The target, late competence development protein ComFB from Saccharospirillaceae: MTIDTQIANYYEKLVVDELTSRDEVAGKPEDELADIACVALNRLPARYYRFSVDMAFYLSVQEQHQMELAVRDAVTHALKFVQEHGRGGE

The starting design, an 83-residue minibinder: SNGYSEEEFYRYLEEVEELRRRAKFVSDEDEKYTIKIYFRIIRIGLEAFLKAKDEKEKRRLFRGLKRRLRELREFMEEVEASN

Predicted complex (target, then binder):
């Protein structure tokens, strides 16, 4: 067992959930979704955890609401950025 | 009991479903987001609770589940009183 499989950034979970809830991502290839996710994550701070229940029980509901708002904004920006620039301005 | 019982767990699930039905009548966007977060917390906690095999861990998780359900119940009462 390695520690790299035991730790995660909670914003990754939130970004993926937000992306899959958006109608404008329907039909996009997974490579493009990954590019969008990376752009979104680079606008967000890190919140590391080992067990998602610890984050769910530890964070206040207001804190979790603010995190969701930040994720929504980051994903909106990332969708426009990738649409206009492809792979992050390649 | 010294943590939880099957009867206590069943009553927990019944209240979650009651609160979910009551949540359908909430129209304010910020209140809807708060309620959504509570249900996500409860779902994550219930999944962990059902997977846990250690009784000490199950008791810890159920205490957390009860706290978050109480918070949601109180929030719903405030929302409903202001409407």
């Amino acid at each position: 067992m390695t520690i790299d499989t035991q730790i995660a950034n909670y914003y990754e979970k939130l970004v993926v959930d937000e992306l899959t809830s958006r109608d404008e991502v329907a039909g996009k290839p997974e490579d493009e979704l990954a590019d969008i996710a990376c752009v979104a994550l680079n606008r967000l701070p890190a919140r590391y955890y080992r067990f998602s229940v610890d984050m769910a029980f530890y964070l206040s509901v207001q804190e979790q609401h603010q995190m969701e708002l930040a994720v929504r904004d980051a994903v909106t920006h990332a969708l426009k950025f990738v649409q206009e620039h492809g792979r992050g301005g390649e | 009991s010294n943590g939880y019982s099957e009867e206590e767990f069943y009553r927990y699930l019944e209240e979650v479903e009651e609160l979910r039905r009551r949540a359908k009548f909430v129209s304010d966007e910020d209140e809807k987001y708060t309620i959504k977060i509570y249900f996500r917390i409860i779902r994550i906690g219930l999944e962990a609770f059902l997977k846990a095999k250690d009784e000490k861990e199950k008791r810890r998780l159920f205490r957390g589940l009860k706290r978050r359900l109480r918070e949601l119940r109180e929030f719903m009462e405030e929302v409903e009183a202001s409407n």

The site is mostly helical. The target's Val53, Ala56, Phe57 and Val61 offer a hydrophobic surface, with Tyr10 nearby, while Gln64, His65, Glu68 and Arg72 form a more polar stretch. The binder lays its second helix across both and brings its third up to Phe57. All structures and binding outcomes here are computed, and none has been measured. Mutated residues are always the binder's, and their contact partners the target's.

We begin with G45Y+R68L. Gly45 just grazes Val53 and Phe57, while Arg68 lies against Phe57 and hydrogen-bonds to the backbone of Ala56, Phe57 and Leu59. With these mutations, the binder is expected to bind far less tightly, and no reliable pose emerges. Tyrosine may not fit where glycine sat, and leucine's side chain cannot make arginine's hydrogen bonds, so either could be responsible.

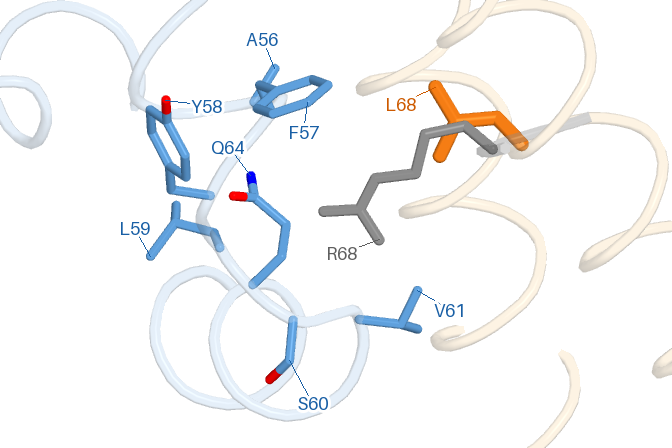
R68L near the target's Ala56, Phe57 and Leu59, with the old side chain gray, the new one orange and target residues blue. Only one of the repeated predictions is pictured each time, with dashes for its possible hydrogen bonds; only those that persist from model to model count as bonds in the text.

Next, again from the starting design, comes Y33L+K36R. Tyr33 rests on His65 and hydrogen-bonds to Arg72, and Lys36 forms a salt bridge with Glu68. With the pair in place, the target is predicted to be engaged far better, making this the best design so far. Leu33 nestles against His65, Glu68 and Leu69. Arg36 pairs with Glu18 and Glu68 and hydrogen-bonds to Ser21, though it sits near the like-charged Arg72, and the binder's Arg40 gains a salt bridge to Asp17. Closer nonpolar packing and broader charge pairing could both contribute.

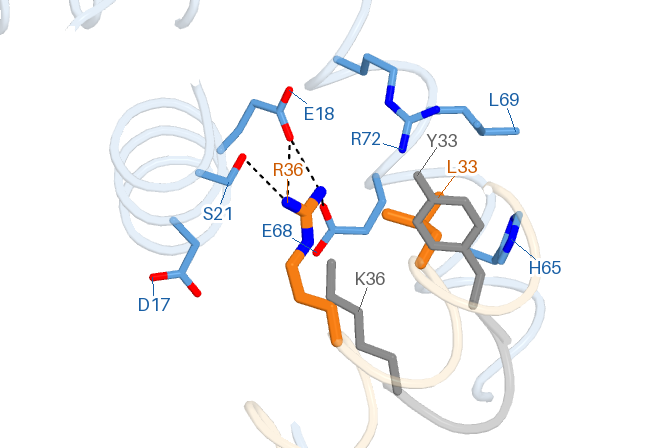
Y33L+K36R among the target's Glu18, Ser21, His65, Glu68, Leu69 and Arg72.

On that background we try D30S+I44Q. Asp30 makes a backbone hydrogen bond to His65, and Ile44 touches Tyr10, Ser52, Val53 and Ala56. Set against the best design so far, the variant's predicted binding is inferior. Gln44 hydrogen-bonds to Tyr10 and still meets Ala56, but Ser30 hardly reaches His65, and the binder's Arg40 leaves Asp17. The cost may lie at either position.

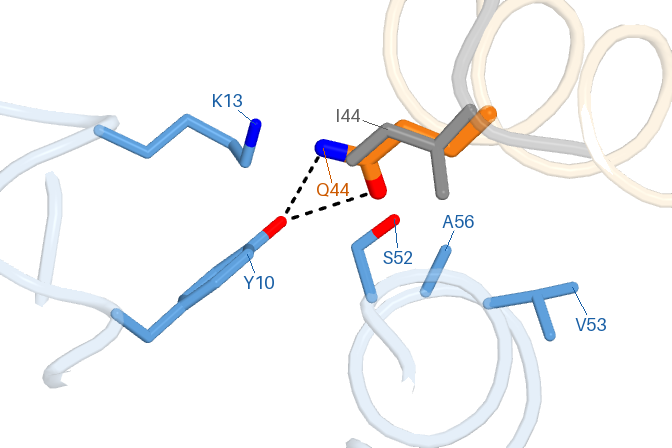
I44Q beside the target's Tyr10, Ser52, Val53 and Ala56.

I44R+R68K changes the same isoleucine, along with the arginine that holds the target backbone around Phe57. In predicted standing, it falls far below the best design so far. Arg44 finds Tyr10, Lys13 and a salt bridge with Asp17, but gives up Ile44's hydrophobic patch. Lys68 keeps only the packing on Phe57, which suggests that positive charge alone cannot replace a guanidinium group's spread of hydrogen-bond donors.

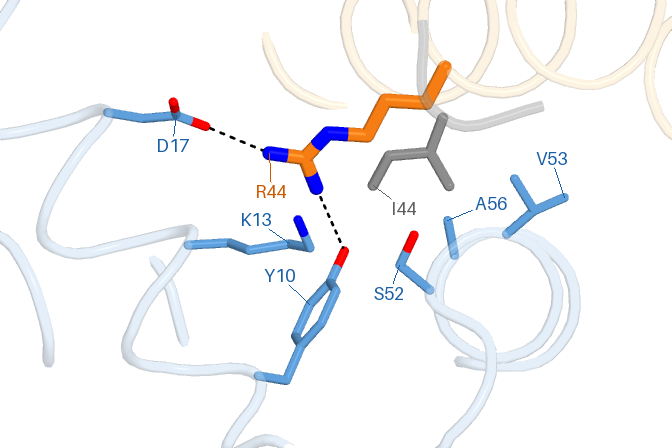
I44R with the target's Tyr10, Lys13, Asp17, Val53 and Ala56.

R60N+L65I+R67N+R68L reworks the third helix. Arg60 brushes Asp54, Arg67 brushes Phe57, Leu65 leans on that ring, and Arg68 makes its backbone hydrogen bonds. The effect is to lower predicted affinity. Neither asparagine holds a contact, Ile65 scarcely meets Phe57, and Leu68 touches the ring without hydrogen-bonding. The likely cause is a looser grip around Phe57.

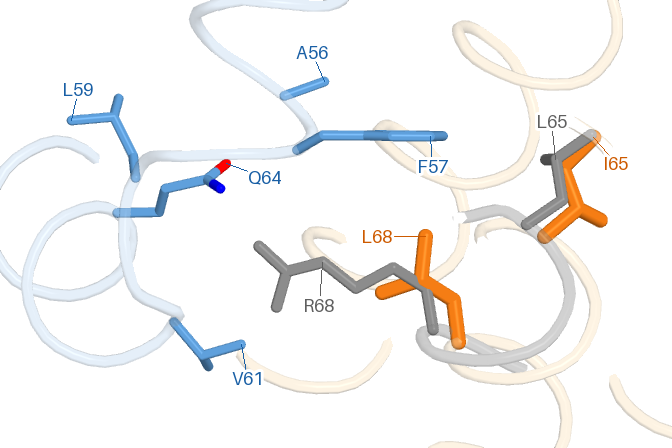
R68L and L65I near the target's Ala56, Phe57 and Leu59.

S5T+F49I alters a loop serine and a second-helix phenylalanine, neither in steady contact with the target. If tested, it should come out about level with the best design so far. The new residues also stay off the interface, which probably explains the indifference, and they are not kept.

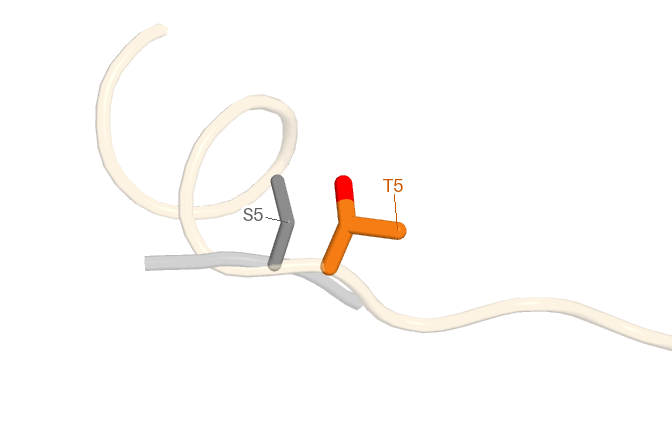
S5T, with no target residue close enough to be drawn.

In R36K+I44L, the arginine being replaced reaches Glu18, Ser21 and Glu68, and the isoleucine spans Tyr10, Ser52, Val53 and Ala56. With these mutations, the binder is expected to bind about as tightly, so the best design so far stands. Lys36 keeps only Glu68, and Leu44 only Ser52 and Ala56. Arg36's extra contacts look dispensable, hinting that Leu33 supplied much of the earlier gain.

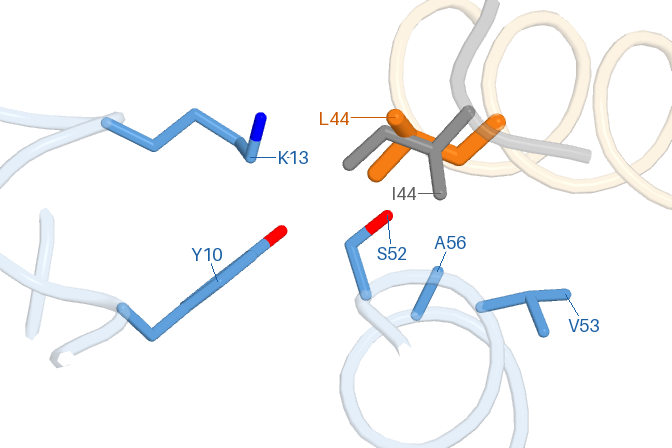
I44L beside the target's Tyr10, Ser52, Val53 and Ala56.

The next step is L33M+R40E+A48P+R68L. Leu33 sits on His65, Glu68 and Leu69, Arg40 bridges Asp17 and Glu68, Ala48 touches Val53, and Arg68 holds the backbone near Phe57. With these in place, the target is predicted to be engaged far worse, and the binder has no dependable placement. There are several suspects: glutamate would face acidic partners, proline disrupts helices, and Arg68 is gone again.

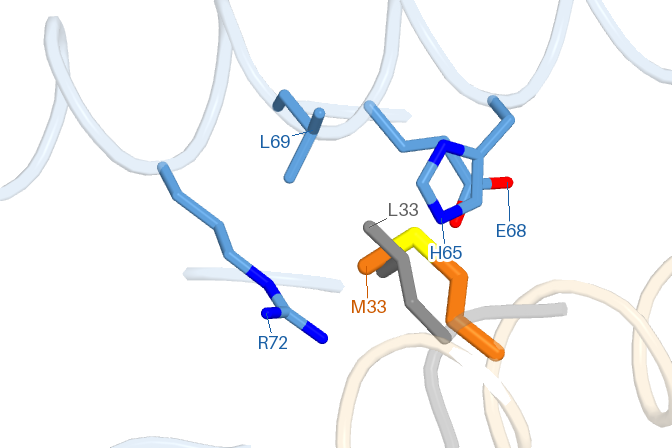
L33M among the target's His65, Glu68, Leu69 and Arg72.

Then comes R36K+I44Q+E47D+G64H. Arg36 and Ile44 have the contacts just described, Glu47 has no steady partner, and Gly64 only skims Phe57. Compared with the best design so far, its modelled binding is superior, and all four mutations go forward. His64 now presses on Phe57, as does the binder's Leu61. Gln44 hydrogen-bonds to Tyr10, Lys36 keeps Glu68, and Asp47 stays clear. The binder's Arg40 trades Asp17 for hydrogen bonds to Tyr10 and Gln64. Since Lys36 and Gln44 appeared earlier without a gain, covering Phe57 with histidine is an attractive explanation, though it is not isolated.

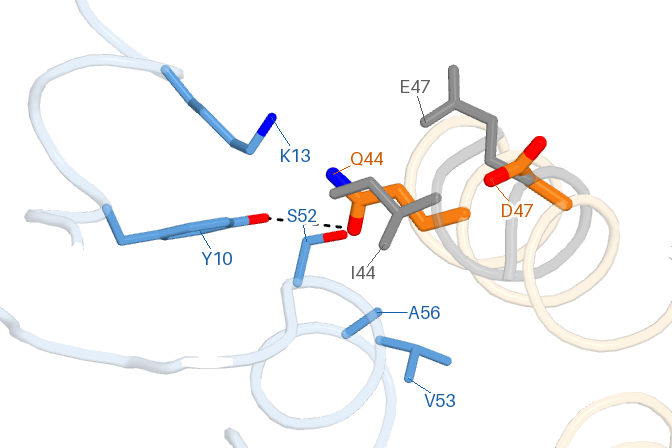
I44Q and E47D near the target's Tyr10, Lys13, Val53 and Ala56.

From this design we make L33F+K36L+A48K+L65Y. Leu33 contacts His65, Glu68, Leu69 and Arg72, Lys36 pairs with Glu68, Ala48 meets Val53, and Leu65 meets Phe57. The set is predicted to underperform badly, and yields no trustworthy pose. It removes a salt bridge while enlarging three packing residues, so crowding and lost charge pairing are both plausible.

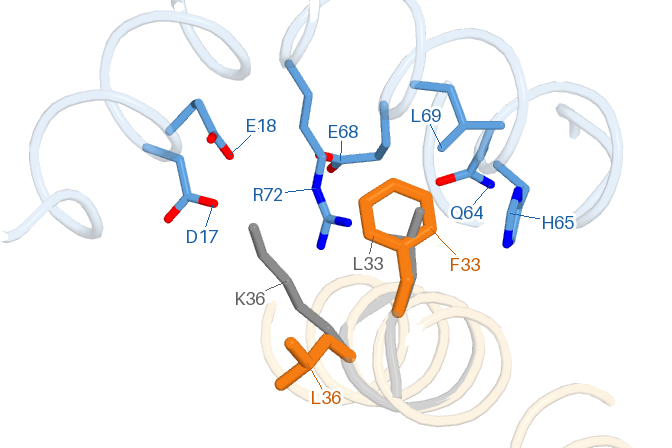
L33F+K36L, laid onto the earlier design's pose, near the target's His65, Glu68, Leu69 and Arg72.

I41V+R68K is more conservative chemically. Ile41 lies against Ala56, Phe57 and Gln64, and Arg68 still donates to the backbone of Ala56, Phe57 and Leu59. Together the mutations reduce computed affinity. The shorter Val41 no longer reaches Gln64, and Lys68 again touches Phe57 without the hydrogen bonds. That repeated loss points toward Arg68, although valine may share the blame.

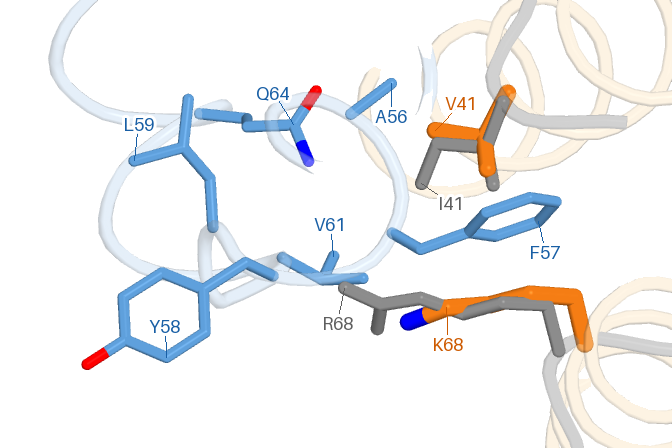
R68K and I41V around the target's Ala56, Phe57, Leu59 and Gln64.

L61I+H64F replaces two residues that both rest on Phe57. In a test, it would be expected to trail the best design so far. Phe64 contacts Ala56 and Phe57, but Ile61 nearly loses the ring. The binder's Asp30 also lets go of His65, and its Arg40 of Tyr10 and Gln64. Perhaps the β-branched isoleucine reaches poorly, or the larger ring shifts the whole binder.

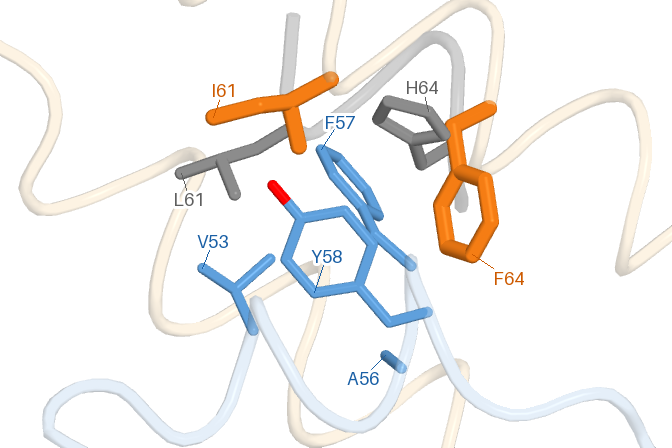
H64F and L61I facing the target's Val53, Ala56, Phe57 and Tyr58.

L61Y+L72F takes the same Leu61 on Phe57, together with Leu72, which has no lasting target contact. With this pair, the binder is expected to bind more tightly, and it becomes the best design so far. Tyr61 spans Val53 and Phe57, and the binder's Ile37 regains Val61, although its Ile41 leaves Ala56 and Phe57. Broader aromatic coverage is the likely benefit. Phe72 stays off the target, but could act through the fold.

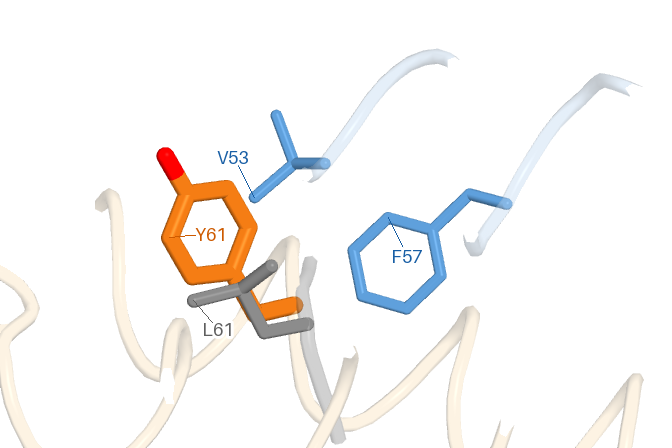
L61Y against the target's Val53 and Phe57.

Building on that, we try L33N+H64Y. Leu33 retains its seat between His65 and Arg72, and His64 now lies on Phe57 and Tyr58, hydrogen-bonding to the latter. With these replacements, the target is predicted to be engaged far more weakly, and no convincing pose is found. Asparagine is probably too short and polar for leucine's place, and tyrosine may be too long for histidine's.

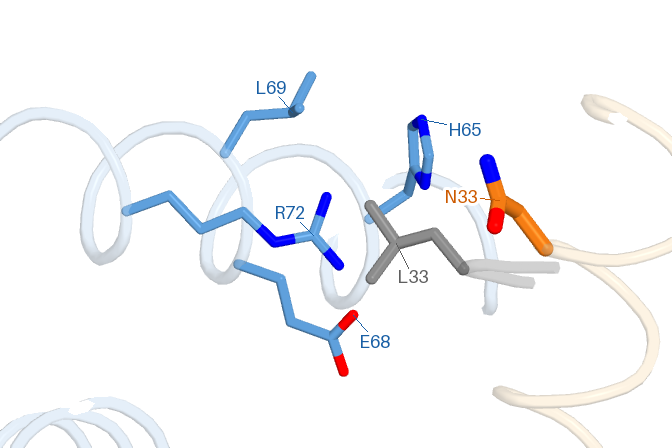
L33N beside the target's His65, Glu68, Leu69 and Arg72.

In I41L+H64N, the outgoing Ile41 touches Gln64, and His64 holds Phe57 and Tyr58. Against the best design so far, predicted binding is greatly inferior. Leu41 moves to Ala56, Asn64 keeps Phe57 but loses Tyr58 entirely, and the binder's Ile37 slips off Glu68. Histidine's combination of ring and hydrogen bond may be hard to mimic, though the shift at position 41 could matter as much.

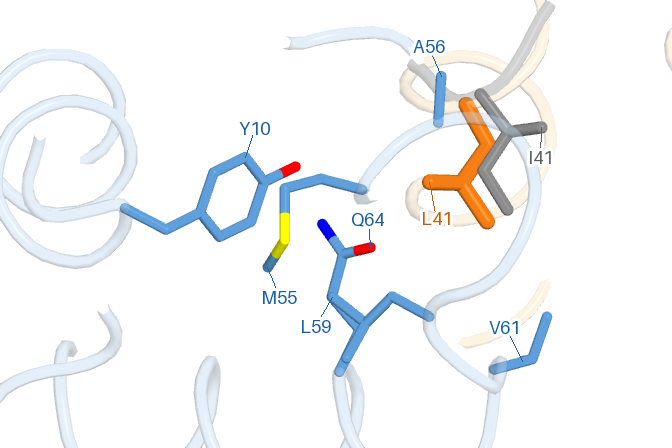
I41L among the target's Tyr10, Ala56, Val61 and Gln64.

L33F+R40L replaces the leucine on His65, Glu68, Leu69 and Arg72, and the arginine that once more bridges Asp17 and Glu68. Its predicted standing is far below the best design so far. Phe33 keeps leucine's partners except Arg72. Leu40 touches Gln64 and Glu68 but cannot pair with an acid, and the binder's Lys36 loses Glu68 too. Leaving those carboxylates without their salt bridges is probably costly.

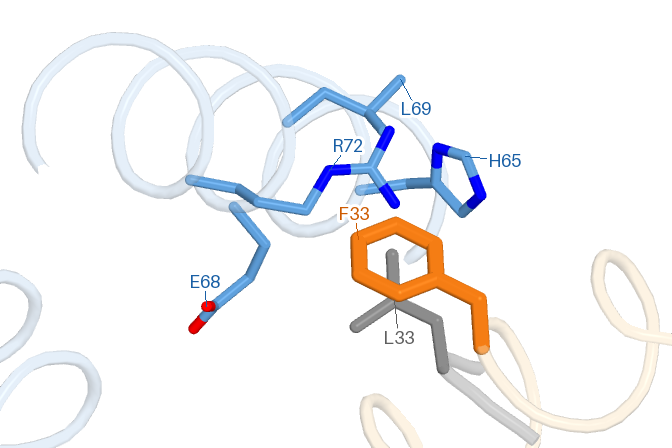
L33F against the target's His65, Glu68, Leu69 and Arg72.

The best design overall carries Y33L+I44Q+E47D+L61Y+G64H+L72F, with position 36 back at lysine. It is predicted to bind far better than the start, with a confidently modelled interface.

Its sequence: SNGYSEEEFYRYLEEVEELRRRAKFVSDEDEKLTIKIYFRIIRQGLDAFLKAKDEKEKRRYFRHLKRRLREFREFMEEVEASN

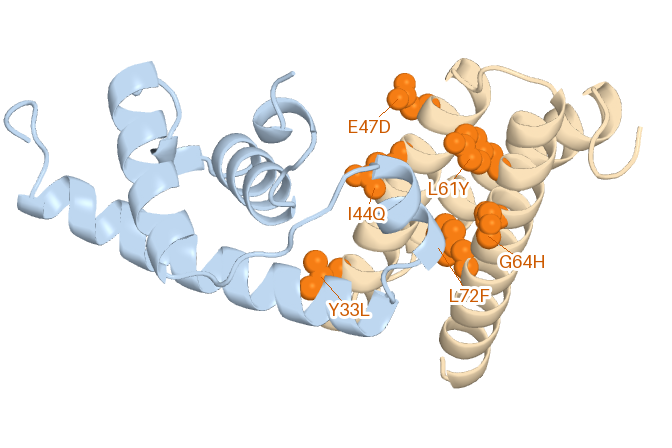
The final complex, with the target pale blue, the binder pale orange and side chains that differ from the start as orange spheres.

Most mutations were made in groups, so these preferences are inferences. On the binder's second helix, the predictions favor leucine at 33 against the target's His65 and Leu69, and isoleucines at 37 and 41 along its Val61 to Glu68 stretch. They favor lysine or arginine at 36 and arginine at 40, facing the target's Asp17 and Glu68. Position 44 accepts an aliphatic residue or a glutamine that bonds to Tyr10, and alanine suits 48, next to Val53. On the third helix, they favor surrounding the target's Phe57: tyrosine at 61, histidine at 64 reaching Tyr58, and arginines at 67 and 68 donating to the backbone.

The predictions argue against acidic or nonpolar residues at 40, against moving away from Leu33 or His64, and against bulk or proline at the close-fitting positions 45 and 48. Most consistently, every variant that replaced Arg68, even with lysine, is predicted to bind less well.